# Designing a small binder for a Trinickia DUF3022 protein

How does a protein grip a surface that is part sheet and part helix? Strand backbone offers hydrogen bonds to almost any partner in the right register, so specificity must come from side chains. Here those are a mixture of charged, polar and greasy groups, and every polar group a binder covers gives up water in exchange for whatever the binder offers.

The target is a DUF3022 domain-containing protein from Trinickia, possibly just one domain of it: MTAALDVRPSVVEIEHALSKSFPYPSTAITHVTDSRGVVTIRVSWVASAATMSILDSRCALNLVFEPEATARYAALRGADRLRAREGLRTLAEDEVRAHLPTGDSDLTECNLTVGVRASTIDEAVRGRA

The starting design is a 93-residue minibinder: HSEKLIQRKLQFQIDPNDFLLVLERDEGEKEVRAYVVPADPEVDIKITVLAWLIDEEKGHVRVHGLIDGKTEMSAAVYLPKKEIKEIKKNFGQ

In silico complex, binder last:
């Protein structure tokens, strides 16, 4: 079966943009859409790439999109759409840098959640980062 | 005939649990089986795989499925080019 997995192409676009800022081994990007239309994109990666342990060292960033935010992004075209996903990528980098611990943190402390509202999309289009 | 199992496990997370996408086939057979299990066998969450693909251009393997028959999910596991090519060689369709 050739899977044309074009499910939520707007979300997949954002995921791929995010992947460029998290080139760590074992990076995985998932999304889940709940019954209310809230999309959560979770980027997870191995935090201790320098260690010989592959387990128990994962960090994660969760971007939780209100339905209006996903709709706002999906309505963008051309350069604005590119700016928005690049702005979201920069936001993700900045939030990780500012709020996730470095060094020997336990796994439960290396888990950040950031809300994405429609205004967040508008700010990303402006390219402030 | 006795064939070895060719298997590759790819880890992803749906908070708070770790999951494995398992790709497998019997050596000498072309049929590829793809399924998802929790990494922790005590976790009672079922993910039904609806589709999966190897995206060489983007450098990932993607799976699309339903959590407990209801909630839509997608996971993309990013891998070095060498590993993606190996997966395509072993499991490509």
């Amino acid at each position: 079966m050739t899977a044309a997995l074009d499910v939520r192409p707007s979300v997949v676009e954002i995921e791929h943009a995010l992947s460029k800022s998290f080139p760590y081994p074992s990076t995985a990007i998932t999304h889940v859409t709940d019954s209310r239309g809230v999309v959560t994109i979770r980027v997870s990666w191995v935090a201790s790439a320098a260690t010989m342990s592959i387990l128990d060292s994962r960090c994660a960033l969760n971007l939780v999109f209100e339905p209006e935010a996903t709709a706002r992004y999906a309505a963008l075209r051309g350069a604005d759409r590119l700016r928005a996903r690049e702005g979201l990528r920069t936001l993700a980098e900045d939030e990780v840098r500012a709020h996730l611990p470095t060094g020997d943190s336990d796994l439960t402390e290396c888990n950040l959640t950031v809300g994405v509202r429609a205004s967040t999309i508008d700010e990303a289009v402006r390219g402030r980062a | 005939h006795s064939e070895k199992l060719i298997q590759r496990k790819l880890q992803f997370q749906i908070d708070p649990n770790d999951f494995l996408l398992v790709l497998e086939r019997d050596e000498g057979e072309k049929e590829v089986r793809a399924y998802v299990v929790p990494a922790d066998p005590e976790v009672d969450i079922k993910i039904t795989v609806l589709a999966w693909l190897i995206d060489e251009e983007k450098g990932h393997v993607r799976v699309h499925g339903l959590i407990d028959g209801k909630t839509e999910m997608s996971a993309a596991v990013y891998l070095p080019k060498k590993e993606i090519k190996e997966i395509k060689k072993n499991f490509g369709q």

All structures and outcomes here are computed, so any effect on binding is a prediction that has not been measured.

At the start, the binder's sixth strand pairs with the target strand running from Thr27 to Thr33. Its first strand lies against the target's Thr30, Val32 and Arg42, while its fifth reaches the helix bearing Val12 and Glu15. In each round, a script makes one or more swaps in the incumbent, the best design so far.

## His64Lys + Ile67Met + Glu72Ile

What comes of changing two residues in the binder's fifth strand and one in its sixth? The variant ranks worse, and the starting design stays.

Lys64 keeps the histidine's contacts with the target's Leu5 and Val7 and adds a hydrogen bond to the backbone of Asp6. Met67 loses an already faint touch on the target's Val32. Ile72 gives up both a salt bridge to the target's Arg8 and backbone pairing with Thr33. A frayed strand pairing could explain the decline, but no swap is tested alone.

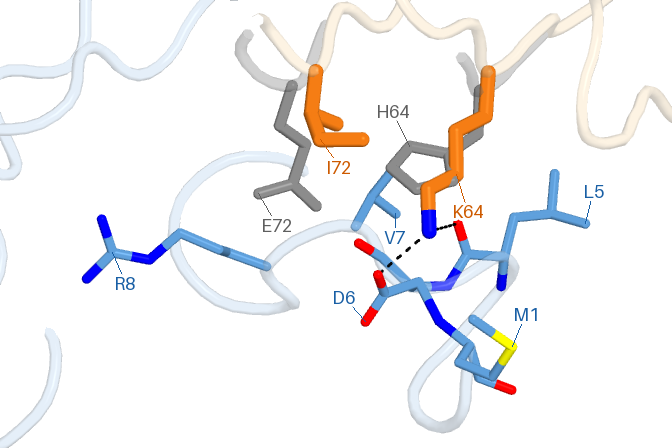
His64Lys and Glu72Ile near the target's Leu5, Asp6, Val7 and Arg8, with old side chains gray, new ones orange and target residues blue. Dashes in these pictures mark polar contacts in a single prediction; only those that persist from model to model count as bonds in the text.

## Asp15Gly

What if the loop after the binder's first strand loses a side chain? This design ranks better and becomes the incumbent.

Asp15 forms a salt bridge with the target's Arg42, whereas Gly15 hydrogen-bonds to that arginine through its backbone. Glycine can adopt angles that other residues resist, which may let the loop present its backbone more comfortably. An exposed salt bridge, competing with water, can be worth less than it looks.

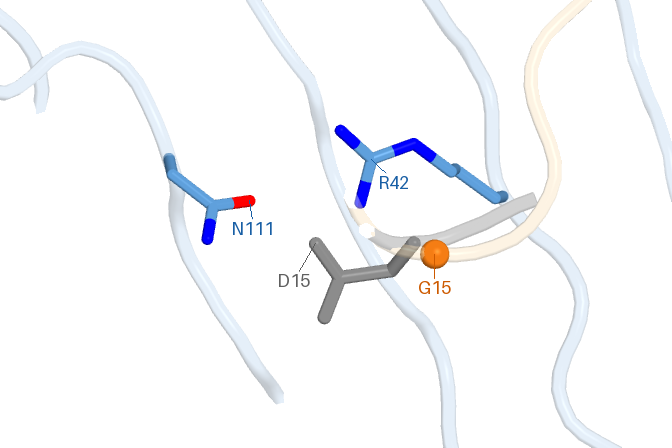
Asp15Gly beside the target's Arg42 and Asn111.

## Met73Ile

Does a branched side chain suit this spot in the sixth strand? The swap underperforms in silico and is dropped.

Met73 only grazes the target's His31 and Val32. Ile73 rests against Val32, but the binder's Ile67 loses its own contact with that valine. The stiffer isoleucine may simply displace a neighbor, so a new contact need not be a net gain.

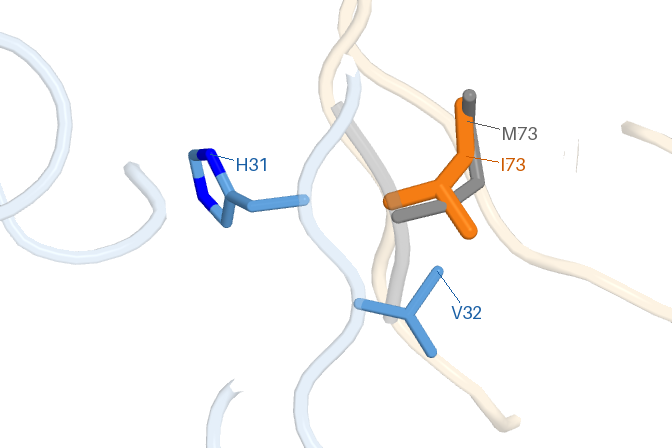
Met73Ile next to the target's His31 and Val32.

## Gln13Leu + Thr71Ser + Glu72Gln

How does the binder take a leucine in its first strand and two modest changes in its sixth? It ranks far worse than the incumbent.

Gln13 hydrogen-bonds to the target's Arg42 and lies against Arg42, Ser44 and Arg58. Leucine keeps only the backbone bond to Thr30. Position 71 stays marginal, and Gln72 retains backbone pairing with the target's Thr33 but loses the Arg8 salt bridge. A hydrogen bond from the binder's Tyr78 to the target's His16 also goes. Leucine seems a poor match for such a polar patch, though its share of the damage is unknown.

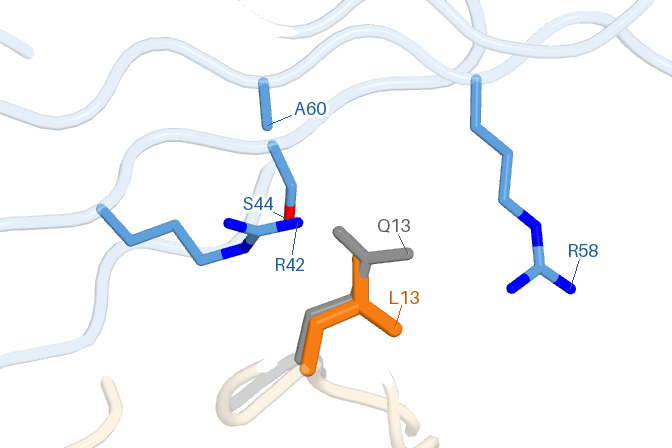
Gln13Leu among the target's Arg42, Ser44, Arg58 and Ala60.

## Phe12Gln + Thr71His + Ala75Asn

Can three strand positions take new polar side chains? The result ranks far worse, and the variant cannot be placed reliably on the target.

In the incumbent, Phe12 and Ala75 both lean on the target's Thr30, while Thr71 just brushes Val32 and Thr33. Amides may spoil the nonpolar cover around Thr30, but without a trustworthy complex that remains a guess.

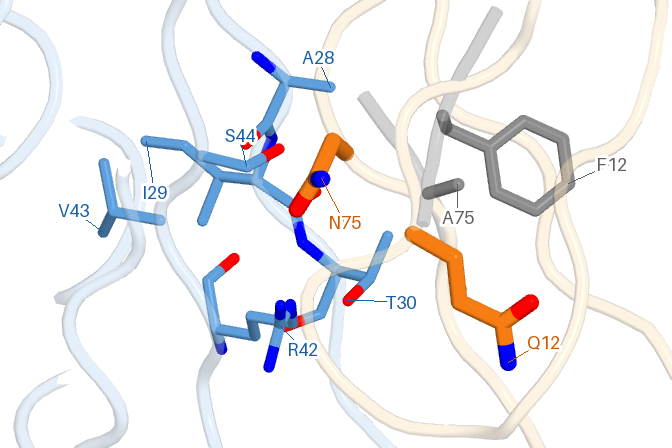
Phe12Gln and Ala75Asn, laid onto the earlier design's pose, near the target's Ala28, Thr30 and Arg42.

## Gln11Glu

What does a negative charge do in the first strand? The ranking hardly moves, and the incumbent stays.

Either residue merely skims the target's Ala28 and Arg58, and no salt bridge forms. Elsewhere, the binder's Leu53 picks up the target's Leu5, and Tyr78 loses its bond to the target's His16. Having an opposite charge nearby is evidently not enough.

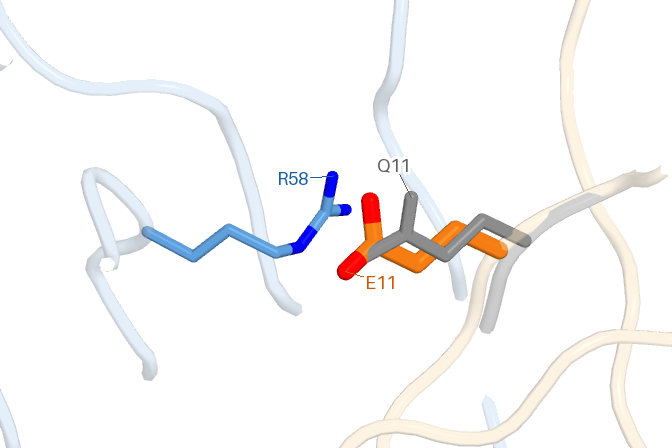
Gln11Glu near the target's Arg58.

## Gln93Gly

Does the binder's last residue matter? The two designs rank about level, so the swap is not kept.

Neither glutamine nor glycine holds a lasting contact with the target, which fits a terminus with little part in recognition.

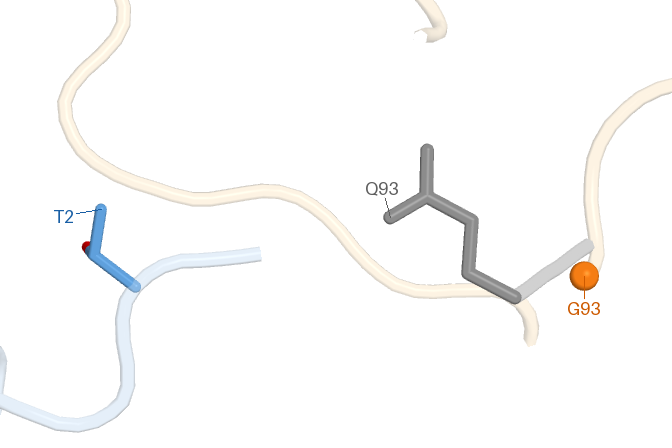
Gln93Gly with the target's Thr2.

## Leu53Asn + Ala76Ser + Tyr78Phe

What follows when two positions turn polar and a third sheds its hydroxyl? The trio underperforms by a wide margin in silico.

Asn53, in the fourth strand, loses leucine's contact with the target's Ala4. Ser76 preserves backbone pairing with the target's Ile29. Phe78 still meets Ser19 and Ile29 and pairs with Thr27, but cannot hydrogen-bond to His16. The binder's Arg62 also slips off the target's Val12. Since the His16 bond vanishes harmlessly with Gln11Glu, its loss alone is an unlikely explanation.

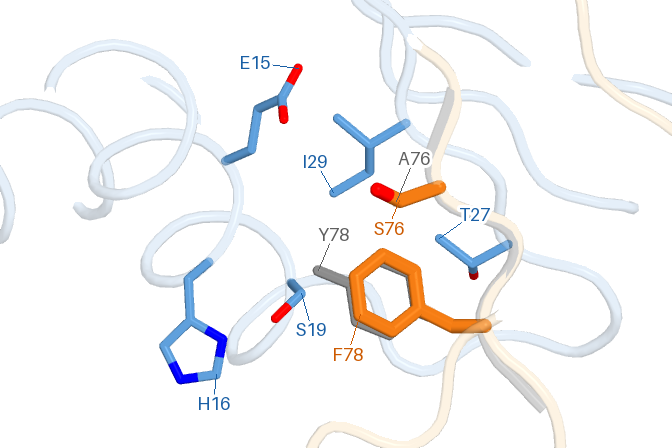
Tyr78Phe and Ala76Ser beside the target's His16, Ser19, Thr27 and Ile29.

## Ser74His

How does a ring fare in the middle of the sixth strand? It ranks far worse than serine.

His74 keeps serine's backbone pairing and contact with the target's His31, and even adds a hydrogen bond to it. Around it, however, the binder's Arg62, Ile67 and Tyr78 lose their respective links to the target's Glu15, Val32 and His16. The larger side chain probably nudges the partners out of alignment.

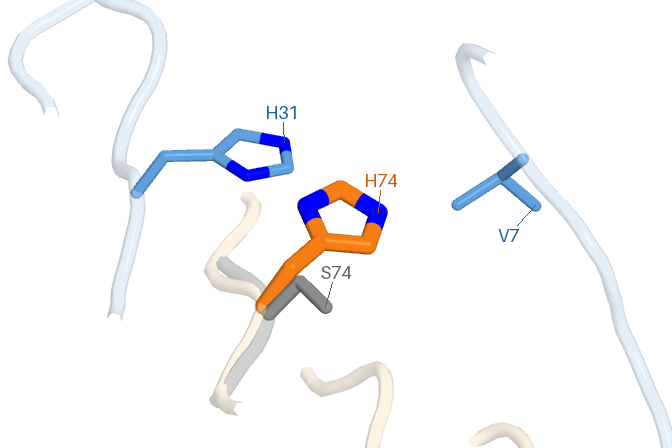
Ser74His near the target's Val7 and His31.

## Arg62Lys

Is one positive charge as good as another in the fifth strand? Lysine ranks far worse, and arginine stays.

Arg62 lies against the target's Val12 and forms a salt bridge with Glu15. Lys62 scarcely reaches the valine and makes no bridge, and the binder's Tyr78 again lets go of the target's His16. Arginine's longer reach and flat, multi-donor tip probably let it do both jobs at once.

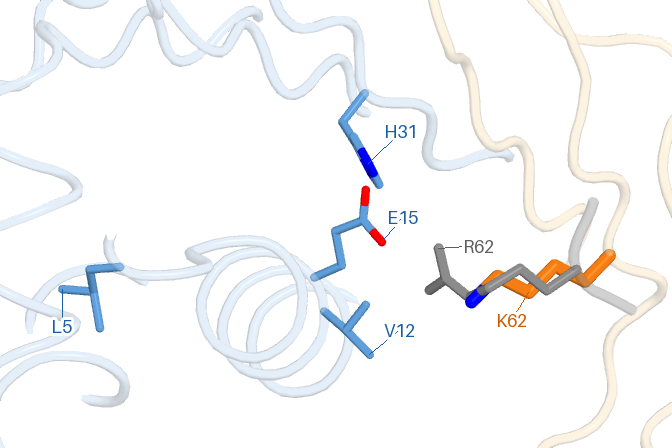
Arg62Lys facing the target's Val12 and Glu15.

## Arg62Phe

And an aromatic ring at the same position? This too falls far behind in silico, with no dependable binding geometry.

Phenylalanine could in principle cover the target's Val12, but it offers nothing to Glu15. Together, the two swaps suggest that neither charge nor a flat, bulky group suffices alone.

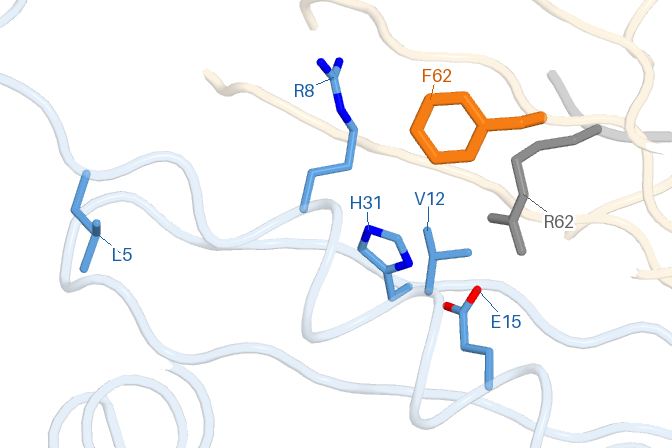
Arg62Phe near the target's Arg8, Val12 and Glu15.

## Gly15Tyr + Trp52Thr + Tyr78Asn

What happens when one aromatic residue arrives and two leave? The design ranks far worse, and its position on the target is uncertain.

Tyr15 replaces the flexible glycine beside the target's Arg42, and Asn78 removes the ring that covers the target's Ser19 and Ile29. Trp52 has no regular target contact but could support the binder's fold. Any of these might be responsible.

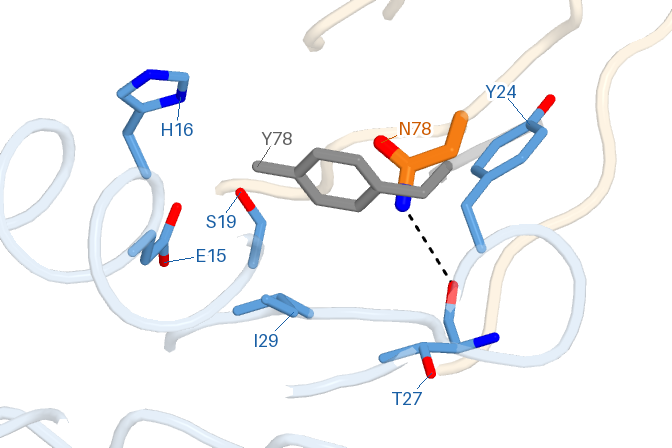
Tyr78Asn near the target's His16, Ser19, Thr27 and Ile29.

## Val63Ile + Glu72Ala + Leu79Arg

How does a slightly larger residue in the fifth strand combine with two charge changes in the sixth? The combination outperforms the incumbent in silico, and all three swaps carry forward alongside Gly15.

Position 63 stays clear of the target. Ala72 gives up the salt bridge to the target's Arg8 but keeps backbone pairing with Thr33. Where Leu79 makes no lasting contact, Arg79 lies against the target's Pro25 and hydrogen-bonds to its backbone. The binder's Ile14 gains the target's Thr30 and Val32, and His64 meets Arg8, while the Tyr78 bond to His16 disappears. Extending the interface to Pro25 plausibly helps, but the credit belongs to the set.

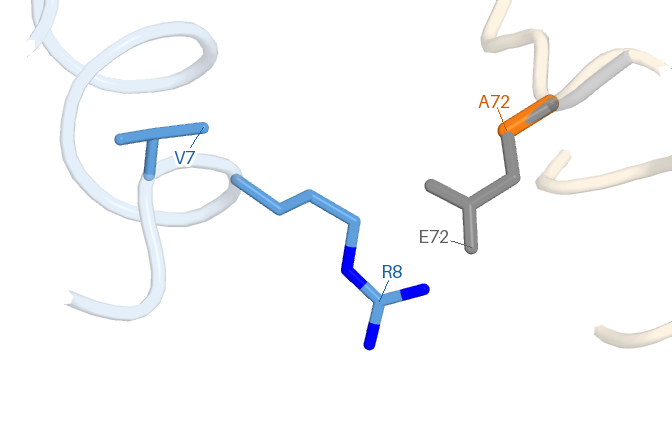
Glu72Ala beside the target's Val7 and Arg8.

## Arg62Asn + Ala72Ile + Tyr78Phe

What do three previously varied positions do when changed together? They rank far worse than the new incumbent, and no convincing complex emerges.

Asparagine is short and neutral, ill suited to replacing Arg62 between the target's Val12 and Glu15. That fits the earlier swaps there, although Ile72 and Phe78, both at positions that pair with the target strand, may contribute.

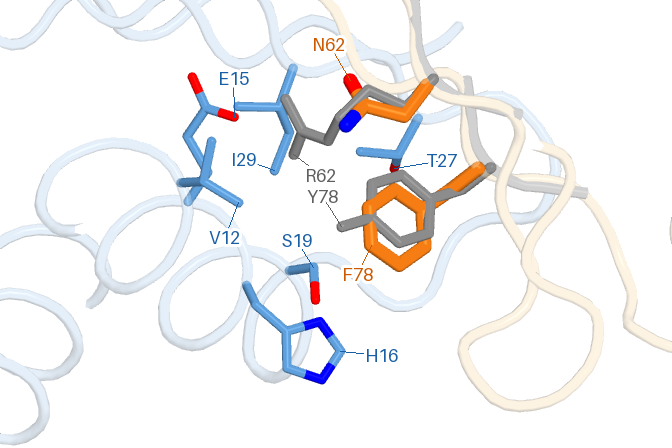
Tyr78Phe and Arg62Asn, laid onto the earlier design's pose, near the target's Val12, Glu15, Ser19 and Ile29.

## Gln13Asn

Does it matter if the first strand's amide is one carbon shorter? Asparagine ranks worse and is set aside.

Asn13 keeps the hydrogen bonds to the target's Thr30 and Arg42 and adds one to Ser44, but no longer touches Arg58. Glutamine's reach may be worth more than the extra bond.

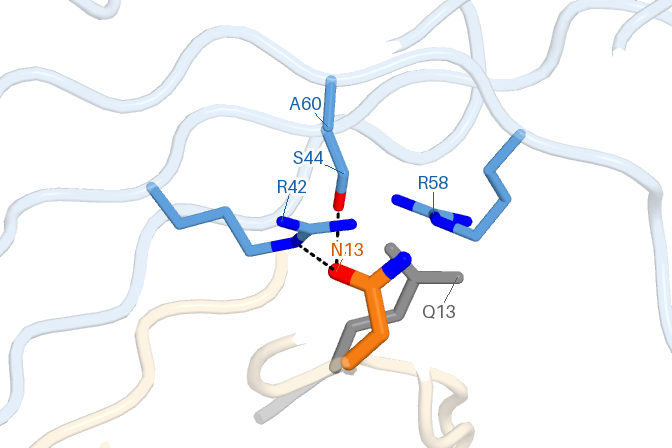
Gln13Asn among the target's Arg42, Ser44 and Arg58.

## Phe12Leu

Can one hydrophobic residue stand in for another next door? Leucine underperforms heavily in silico.

Phe12 covers the target's Thr30, whereas Leu12 only grazes Ala28. The binder's Ile14 loses the target's Val32, and Ala72 loses its pairing with Thr33. His64 shifts from the target's Arg8 to Val7, and Arg79 gains a hydrogen bond to Ser26. Such scattered changes suggest that the ring helps seat the whole binder.

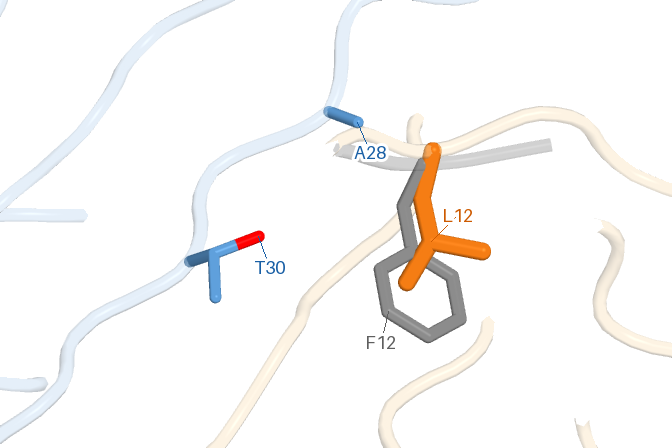
Phe12Leu beside the target's Ala28 and Thr30.

## What this target wants

The best design overall carries Asp15Gly + Val63Ile + Glu72Ala + Leu79Arg. It ranks far better than the start, and its interface is predicted with confidence.

Its sequence is: HSEKLIQRKLQFQIGPNDFLLVLERDEGEKEVRAYVVPADPEVDIKITVLAWLIDEEKGHVRIHGLIDGKTAMSAAVYRPKKEIKEIKKNFGQ

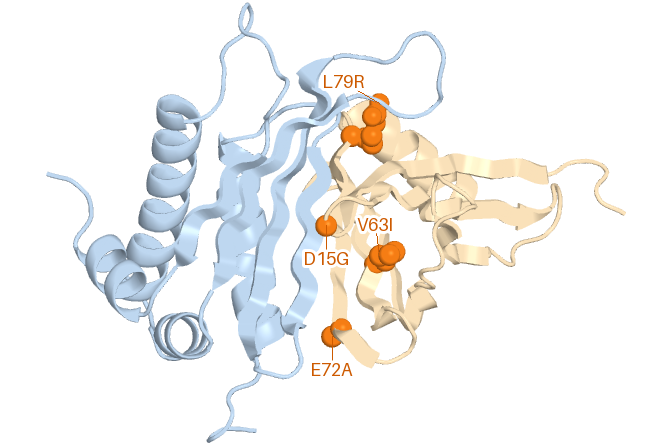
The final complex, with the target pale blue, the binder pale orange and side chains that differ from the start as orange spheres.

The predictions favor an intact strand pairing, with binder positions 72, 74, 76 and 78 opposite the target's Thr33, His31, Ile29 and Thr27. Position 74 does best small, and the leading design has alanines at 72, 75 and 76, tyrosine at 78 and arginine at 79, though none of those is tested alone.

Around that pairing, the models prefer the binder's Phe12 ring over the target's Thr30, a full-length Gln13 amide beside Arg42 and Arg58, and Gly15 offering its backbone to Arg42. The binder's Ile14 and Ile67 supply nonpolar cover for the target's Val32. Against the helix, binder position 62 appears to need arginine to engage both Val12 and Glu15.

The predictions discourage bulk at binder position 74, isoleucine at 73, and look-alike replacements at 12, 13 and 62. They also caution against chasing individual bonds: here an added hydrogen bond can accompany a worse design, and a lost salt bridge a better one.